Engineer: Our nanobody covers a helical surface of the CRISPR system Cms protein Csm2 from Campylobacterales, where hydrophobic side chains lie between charged ones.

The target is: MAYNDYRNKPNSNQGHKSGGFDKPQATIPTIILDYIKHPNLFDEIAKEVALKISKTKSTQIRNFYDYVLDLNQQSKVKAFSEVLPFVKMLNSKVAYSKSRGHSSDEFVLMMQDCIKQVDSKEKLEIFKLFFEAVIGFSKK

The starting binder is: QLQLVESGGGLVQAGGSLRLSCTASGSAYSMGWFRQGPGKEREFVAYIDLSDGSTYYADSVKGRFTISRDNAKNTLYLQMNSLKSEDTAVYYCAANRRYFSVADVWGKGTRVTVSS

Here is the predicted structure of the unmutated complex.
């Protein structure tokens, strides 16, 4: 039985949900992990994303960066096919972090958007560099 | 030095079940299963973070396969139900000794053949 089944259960489609009122949908800037076609990736986009994810605890942001840094380092010495599943698993880890109140919706969106673009070791490195820039703009 | 020994592979009809075992000779931080079908690259199947018990599954096996651990026997299991011909592969136990990260120790594999 999968640990994450409760996260994936469909929500009821009845009118007002018990215990809730609709809240504004979280948004982040569009992230395209291609700095040649999108030269503002590590500056303007990273700064805007850093602002949007500011509700997430800085220790959580750092922890996820450390996972990405390790996976990028592993990709330099191991086949990408062995690394990619662990990159994808970060989506489950960040969803769990949100369910415990440690990560914001915006941070989950950042991770989801970036991870779905990682289809090569080159994209993984760009993801790591982007994440680094976001952390740099998040420092207080 | 960590060693991983798989067992439980064999021939099974589609729709059937098998349970794979992987006995570890030492401690691991995370463990899981990969498989390699004929003419294919090795692919992820399931993984468990032993520090908190979190489990992770490839989409192709969710709802059919269950990963679990018996701490007393130092043995990892993969319960495989509703088997399909595309599940035919050599199944490898994998572990990382120090981190939740890419495997640094591999077993020799156990063969599963699903006949239609």
């Amino acid at each position: 039985m999968a640990y994450n089944d409760y996260r994936n259960k469909p929500n009821s489609n009845q009118g007002h949900k018990s215990g809730g009122f609709d809240k504004p949908q979280a948004t982040i800037p569009t992230i395209i992990l291609d700095y040649i076609k999108h030269p503002n990736l590590f500056d303007e986009i990273a700064k805007e994303v850093a602002l949007k994810i500011s509700k997430t605890k800085s220790t959580q942001i750092r922890n996820f960066y450390d996972y990405v840094l390790d996976l990028n380092q592993q990709s330099k010495v191991k086949a990408f096919s062995e690394v990619l599943p662990f990159v994808k698993m970060l989506n489950s880890k960040v969803a769990y972090s949100k369910s415990r109140g440690h990560s914001s919706d915006e941070f989950v969106l950042m991770m989801q958007d970036c991870i779905k673009q990682v289809d090569s070791k080159e994209k993984l490195e760009i993801f790591k560099l982007f994440f680094e820039a976001v952390i740099g703009f998040s420092k207080k | 030095q960590l060693q991983l020994v798989e067992s439980g592979g064999g021939l099974v009809q589609a729709g059937g079940s098998l349970r794979l075992s992987c006995t570890a000779s030492g401690s691991a931080y995370s463990m899981g299963w990969f498989r390699q079908g004929p003419g294919k690259e090795r692919e992820f199947v399931a993984y468990i973070d032993l520090s908190d018990g979190s489990t992770y599954y490839a989409d192709s096996v969710k709802g059919r396969f269950t990963i679990s651990r018996d701490n007393a026997k130092n043995t990892l299991y993969l319960q495989m139900n509703s088997l399909k011909s595309e599940d035919t592969a050599v199944y490898y136990c994998a572990a990382n000794r120090r981190y939740f990260s890419v495997a640094d120790v591999w077993g020799k594999g156990t063969r599963v053949t699903v006949s239609s």

Analyst: Every structure and effect here comes from a computer prediction of the interface, not from measurement. Numbering is sequential along each chain. Substitutions are always in the binder, and the residues they contact are the target's.

Engineer: Take Tyr47→Asn/Thr55→Ile/Val102→Lys. Tyr47, at the start of CDR2, lies against target Phe86 and Met89, and Thr55 has no stable partner. Val102, in CDR3, touches Gln74, Lys78, Val83 and Phe86.

Analyst: This is computed to be strongly unfavorable, and no reliable pose emerges. One possible cause is placing a lysine in a partly hydrophobic site beside target Lys78.

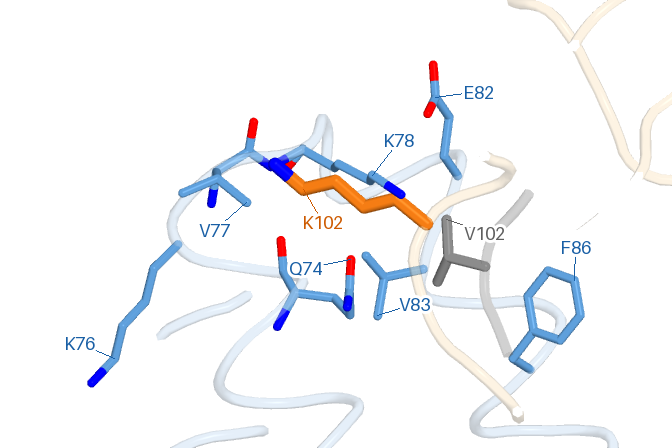
Val102→Lys is laid onto the earlier pose, with the old side chain gray, the new one orange, and target residues including Lys78, Val83 and Phe86 blue. The close-ups each come from a single predicted structure, whose polar contacts are dashed; the text counts only contacts that most of the models share.

Engineer: What about Tyr47→Ile/Tyr56→Phe? Binder Tyr56 rests on target Met89 and Ser92.

Analyst: The pair is computed to be unfavorable. The binder's placement becomes uncertain, so contacts offer no explanation.

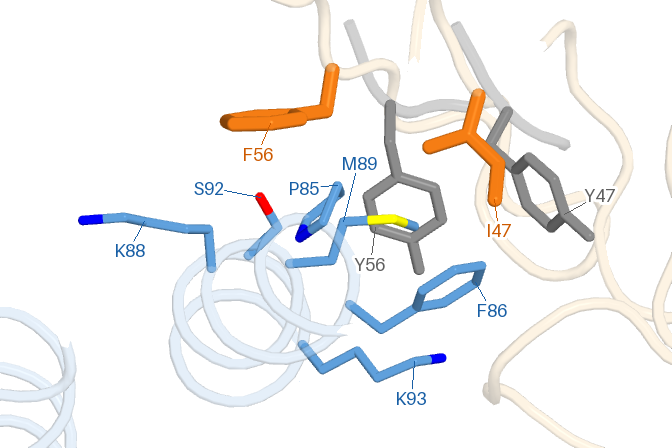
Tyr47→Ile/Tyr56→Phe is shown with target Phe86, Met89 and Ser92.

Engineer: And Tyr47→Thr/Ser101→Met? Ser101, in CDR3, hydrogen-bonds to target Asp70.

Analyst: It is computed to be very unfavorable, with no dependable pose. Methionine cannot replace serine's hydrogen bond, which may contribute.

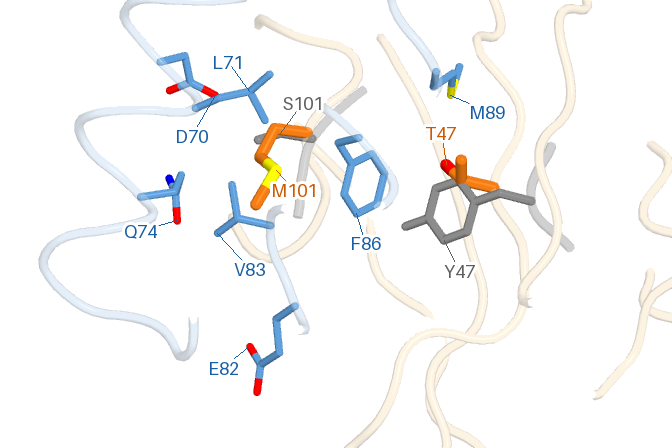
Tyr47→Thr/Ser101→Met appears with target Asp70, Phe86 and Met89.

Engineer: How does Tyr47→Asn/Ala103→Pro fare? Ala103, in CDR3, has a backbone hydrogen bond with target Lys78.

Analyst: It is computed to be strongly favorable and becomes the working design. Asn47 still touches Phe86 and Met89, while Pro103 trades the hydrogen bond for contact with Phe86. Binder Phe100 gains Tyr67 and Leu90, and binder Tyr56 exchanges Ser92 for Lys88. Proline may stiffen the loop in a useful shape, but neither substitution is isolated.

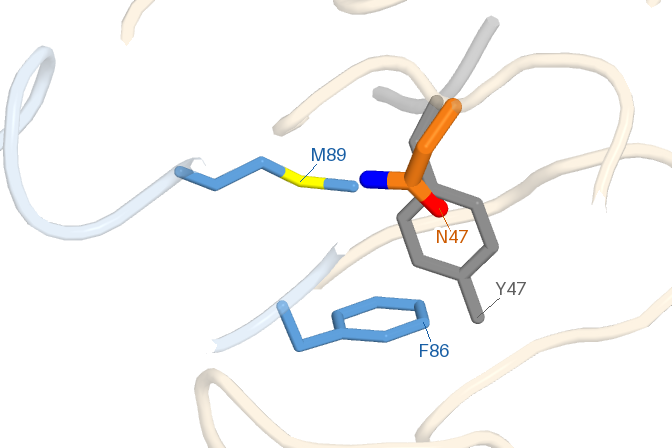
Tyr47→Asn is drawn beside target Phe86 and Met89.

Engineer: From there, consider Phe100→Met/Pro103→Trp. Phe100 touches target Tyr67, Phe86, Met89, Leu90 and Lys93, and Pro103 touches Phe86.

Analyst: The effect is computed to be highly unfavorable, leaving no trustworthy pose. Tryptophan may be too bulky, or the loop may miss proline's rigidity.

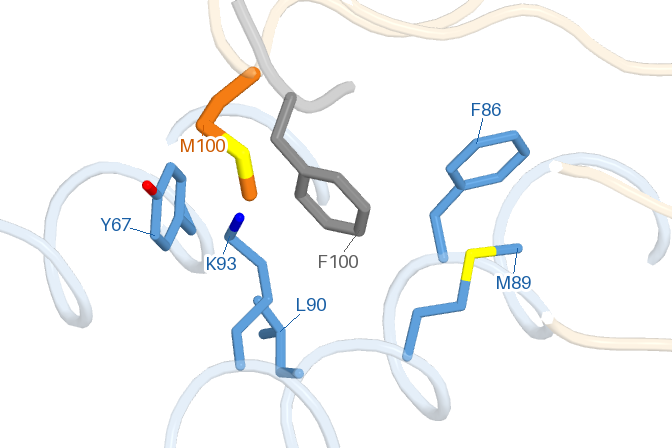
Phe100→Met is laid onto the earlier pose among target Tyr67, Phe86 and Leu90.

Engineer: What of Asp49→Glu/Tyr99→Glu/Phe100→Met? Asp49, in CDR2, forms a salt bridge with target Lys93, and Tyr99 only grazes Asp70.

Analyst: Together they are computed to be unfavorable. Glu99 bonds to Tyr67 and Lys93, and binder Arg98 pairs with Asp70, but Glu49 loses its bridge and Met100 loses Phe86. Those losses may outweigh the gains.

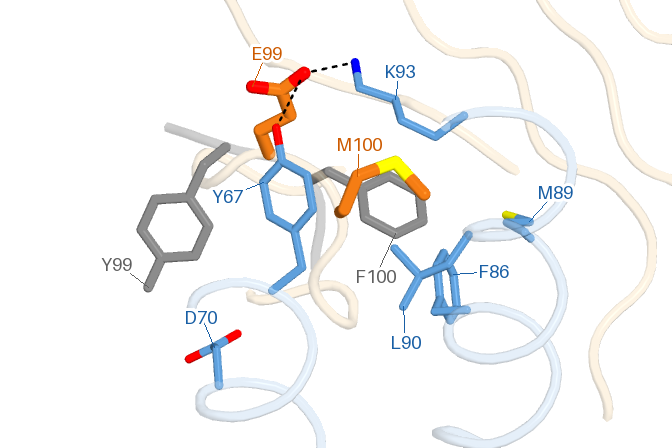
Tyr99→Glu/Phe100→Met is shown with target Tyr67, Phe86 and Lys93.

Engineer: And Phe100→Tyr/Val102→Ile, where both old residues touch target Phe86?

Analyst: That is computed to be unfavorable. Both positions keep their partners, and Tyr100 adds a hydrogen bond to the Phe86 backbone, but binder Phe44 loses Met89. The extra bulk may nudge the framework away.

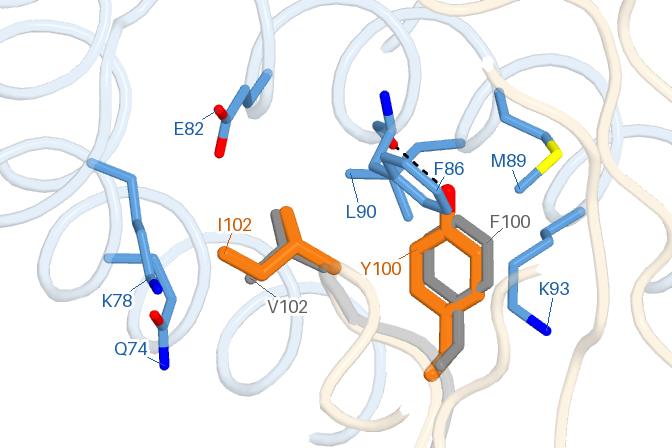
Phe100→Tyr/Val102→Ile appears with target Gln74, Phe86 and Met89.

Engineer: Asp49→Ser/Tyr99→Pro/Ser101→Arg changes residues that meet target Lys93 and Asp70. What happens?

Analyst: The design is computed to be strongly unfavorable and cannot be placed reliably. Removing a salt bridge and a small hydrogen-bonding side chain could be responsible, as could proline's backbone constraint.

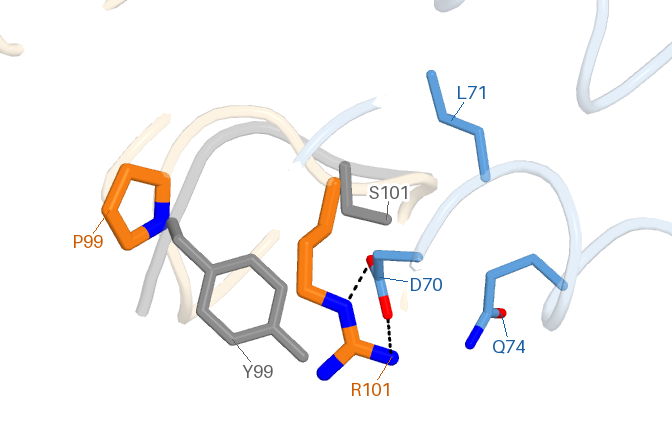
Tyr99→Pro/Ser101→Arg is drawn with target Asp70, Leu71 and Gln74.

Engineer: What about Ser51→Ile/Phe100→Leu? Ser51, in CDR2, has no lasting contact, while Phe100 spans the patch from target Tyr67 to Met89.

Analyst: Computed to be favorable, this becomes the working design. Ile51 also lacks a steady partner, and Leu100 keeps only Tyr67, Leu90 and Lys93. Binder Ser54, Arg98 and Pro103 gain polar bonds to Lys93, Asp70 and Lys78 respectively, while Tyr56 loses Lys88. The smaller leucine may let its neighbors settle closer, though Ile51 could contribute.

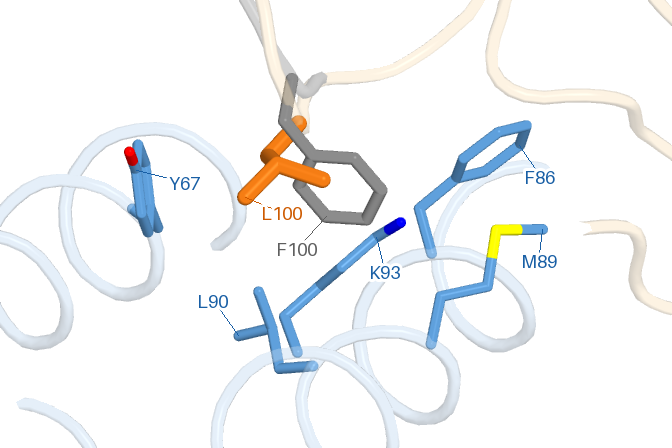
Phe100→Leu is shown among target Tyr67, Leu90 and Lys93.

Engineer: And Tyr56→Ser/Tyr99→Trp? Tyr56 now rests on target Pro85 and Met89, and Tyr99 on Tyr67.

Analyst: This pair is computed to be very unfavorable, without a credible pose. Serine is probably too small to cover Pro85 and Met89, although tryptophan may share the blame.

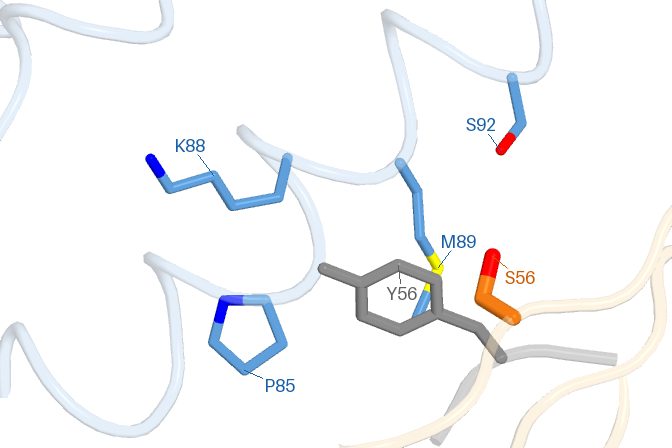
Tyr56→Ser appears beside target Pro85 and Met89.

Engineer: Consider Ser30→Gly/Asn96→Ser/Val102→Leu. Ser30 in CDR1 and Asn96 in CDR3 have no stable partners, while Val102 meets target Gln74, Lys78, Val83 and Phe86.

Analyst: The combination is computed to be favorable and is carried forward as the working design. Leu102 keeps those partners, binder Phe44 gains Phe86, and Pro103 loses its bond to Lys78. Leucine may fill the site better, while Gly30 and Ser96, still without steady contacts, could influence loop shape.

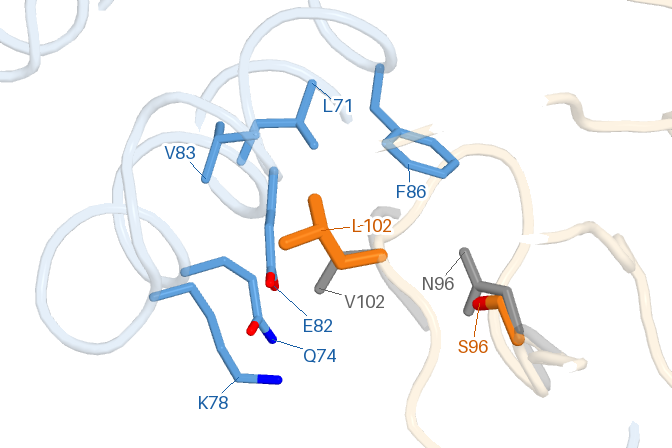
Asn96→Ser/Val102→Leu is shown with target Gln74, Val83 and Phe86, the old binder laid onto the new pose.

Engineer: How about Asn47→Thr/Ser101→Val? Asn47 touches target Phe86 and Met89, and Ser101 still bonds to Asp70.

Analyst: It is computed to be highly unfavorable, and the pose is unresolved. Valine has no hydroxyl to offer Asp70, a plausible cost that cannot be separated from the effect of Thr47.

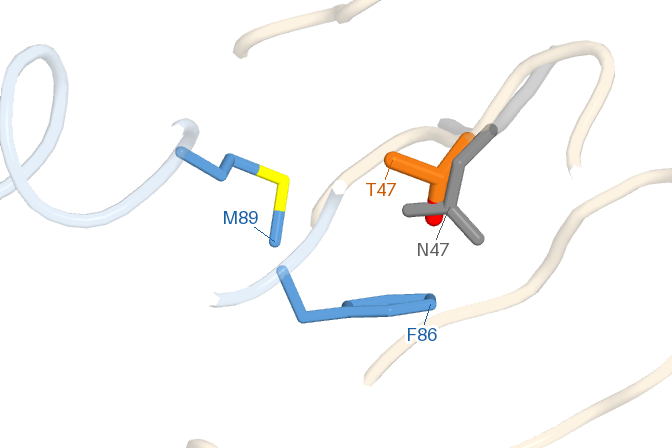
Asn47→Thr is drawn beside target Phe86 and Met89.

Engineer: And Tyr99→Trp/Pro103→Met, replacing residues that lie against target Tyr67 and Phe86?

Analyst: That change is computed to be strongly unfavorable, with no convincing placement. Losing proline may loosen CDR3, though again it is not the only substitution.

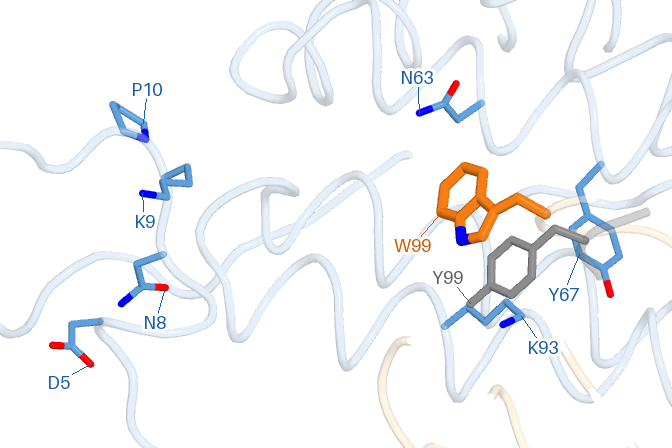
Tyr99→Trp appears with target Asn63, Tyr67 and Lys93.

Engineer: What does Ser96→Ala/Tyr99→Phe/Leu102→Val do? Ser96 has no regular partner, Tyr99 touches target Tyr67, and Leu102 occupies the site by Val83.

Analyst: Although conservative, it is computed to be very unfavorable. The substituted positions keep their contacts, while binder Phe44 loses Phe86 and Pro103 regains its Lys78 bond. This reverses the shifts that came with Leu102, suggesting that leucine helps seat the binder, though the other substitutions may matter too.

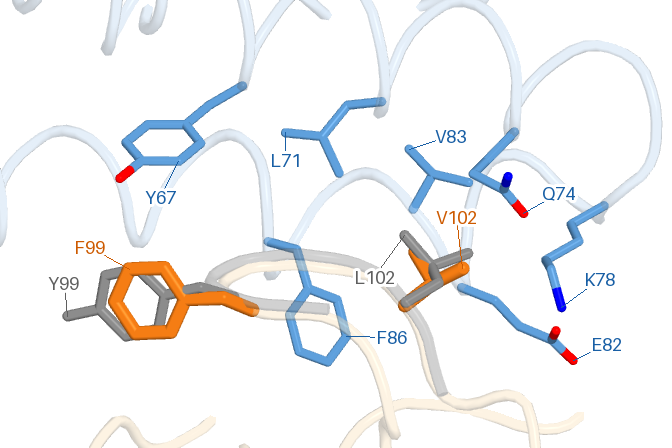
Tyr99→Phe/Leu102→Val is shown with target Tyr67, Val83 and Phe86.

Engineer: Take Arg98→Lys/Tyr99→Trp. Arg98 forms a salt bridge with target Asp70, next to Tyr99 on Tyr67.

Analyst: This is computed to be roughly neutral, so the working design stays. The pose shifts: Lys98 leaves Asp70, Trp99 meets target Lys93 and Tyr96, and binder Ile51 and Asp52 also reach Tyr96. Binder Arg42 gains packing against Glu82, but Asn47 loses Phe86, and Asp52 and Ser54 lose their bonds to Lys93. Gains and losses seem to cancel.

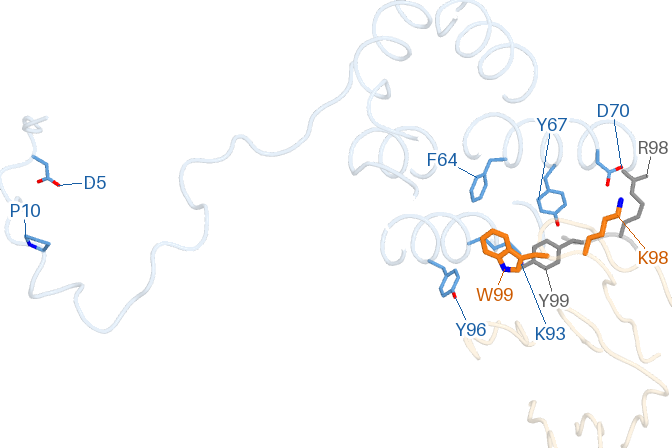
Arg98→Lys/Tyr99→Trp is drawn with target Asp70, Lys93 and Tyr96.

Engineer: And Arg98→Lys/Tyr99→Phe, at those same contacts?

Analyst: That version is computed to be unfavorable. Lys98 keeps the Asp70 bridge and Phe99 stays on Tyr67, so the contacts do not explain it.

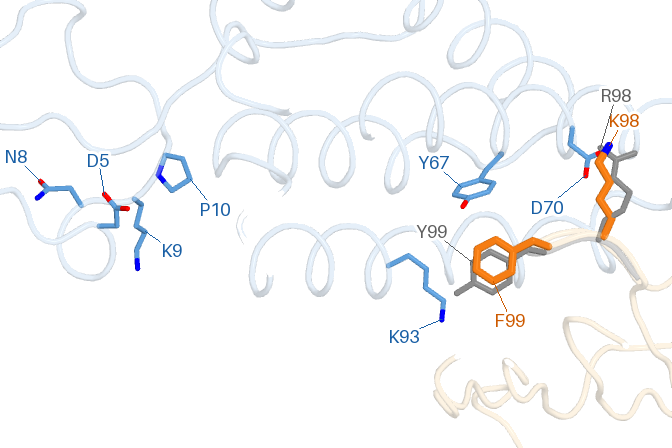
Arg98→Lys/Tyr99→Phe appears with target Tyr67 and Asp70.

Engineer: What about Arg98→Asn/Tyr99→Asp/Ser101→Lys? It replaces both partners of target Asp70 and the ring on Tyr67.

Analyst: The set is computed to be highly unfavorable, yielding no reliable pose. It probably strips too much from this edge of the interface.

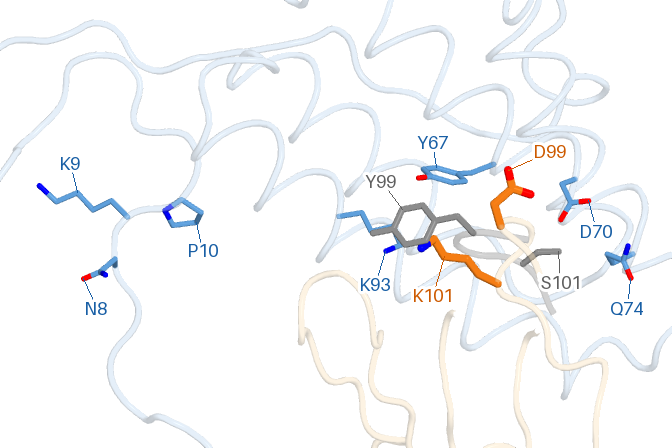
Tyr99→Asp/Ser101→Lys is shown with target Tyr67, Asp70 and Gln74.

Engineer: And Tyr29→Lys/Tyr99→Gln? Tyr29, in CDR1, has no persistent contact, while Tyr99 leans on target Tyr67.

Analyst: These are computed to be strongly unfavorable. Lys29 finds no partner, Gln99 only brushes Tyr67 and Lys93, and binder Asn47 loses Phe86. Binder Asp49, Asp52 and Leu100 gain packing against Lys93, Tyr96 and Met89 respectively, apparently too little to compensate.

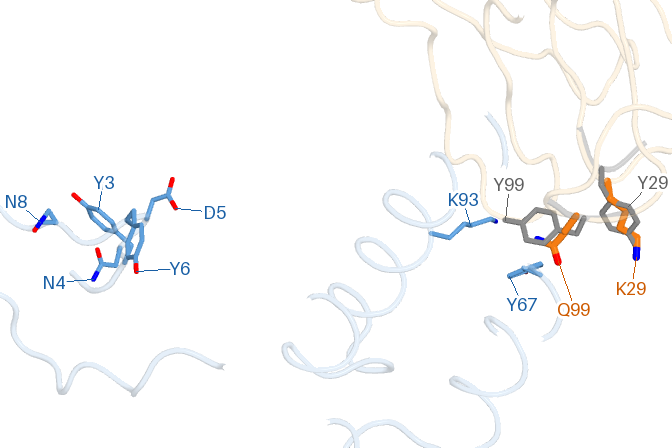
Tyr29→Lys/Tyr99→Gln is drawn with target Tyr3, Tyr67 and Lys93.

Engineer: Which design is best overall?

Analyst: The one carrying Ser30→Gly/Tyr47→Asn/Ser51→Ile/Asn96→Ser/Phe100→Leu/Val102→Leu/Ala103→Pro. It is computed to be far more favorable than the start, with a confidently predicted interface.

Its sequence is: QLQLVESGGGLVQAGGSLRLSCTASGSAYGMGWFRQGPGKEREFVANIDLIDGSTYYADSVKGRFTISRDNAKNTLYLQMNSLKSEDTAVYYCAASRRYLSLPDVWGKGTRVTVSS

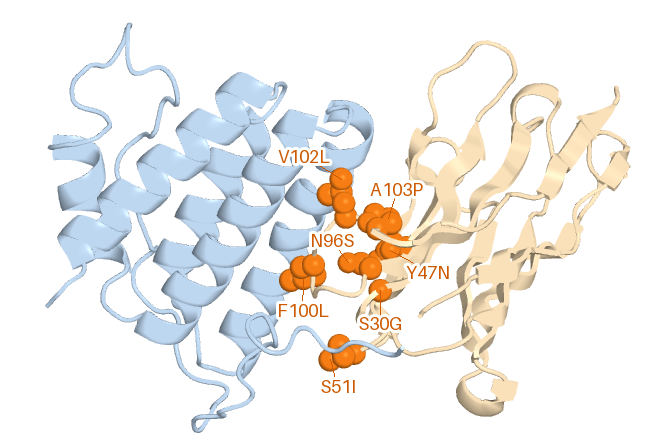
The whole final complex has the target pale blue, the binder pale orange, and side chains that differ from the start as orange spheres.

Engineer: So what does this target want from a binder?

Analyst: The predictions favor hydrophobic cover over target Val83, Phe86, Met89 and Leu90. In CDR3 that means medium-sized aliphatic side chains, Leu100 and Leu102, followed by rigid Pro103. Binder Phe34, Phe44, Tyr56 and the compact Asn47 complete the cover, and Tyr99 sets a ring against target Tyr67.

Around that patch, they favor complementary polar groups: binder Asp49, Asp52 and Ser54 for target Lys93, Arg98 and the small Ser101 for Asp70, and Arg42 for Glu82.

Because substitutions come in groups, preferences at single positions remain inferences. With that caution, the predictions favor avoiding a positive charge at binder position 102, methionine or tyrosine at 100, a nonaromatic residue at 99, a small residue at 56, and larger replacements for Ser101 or Pro103.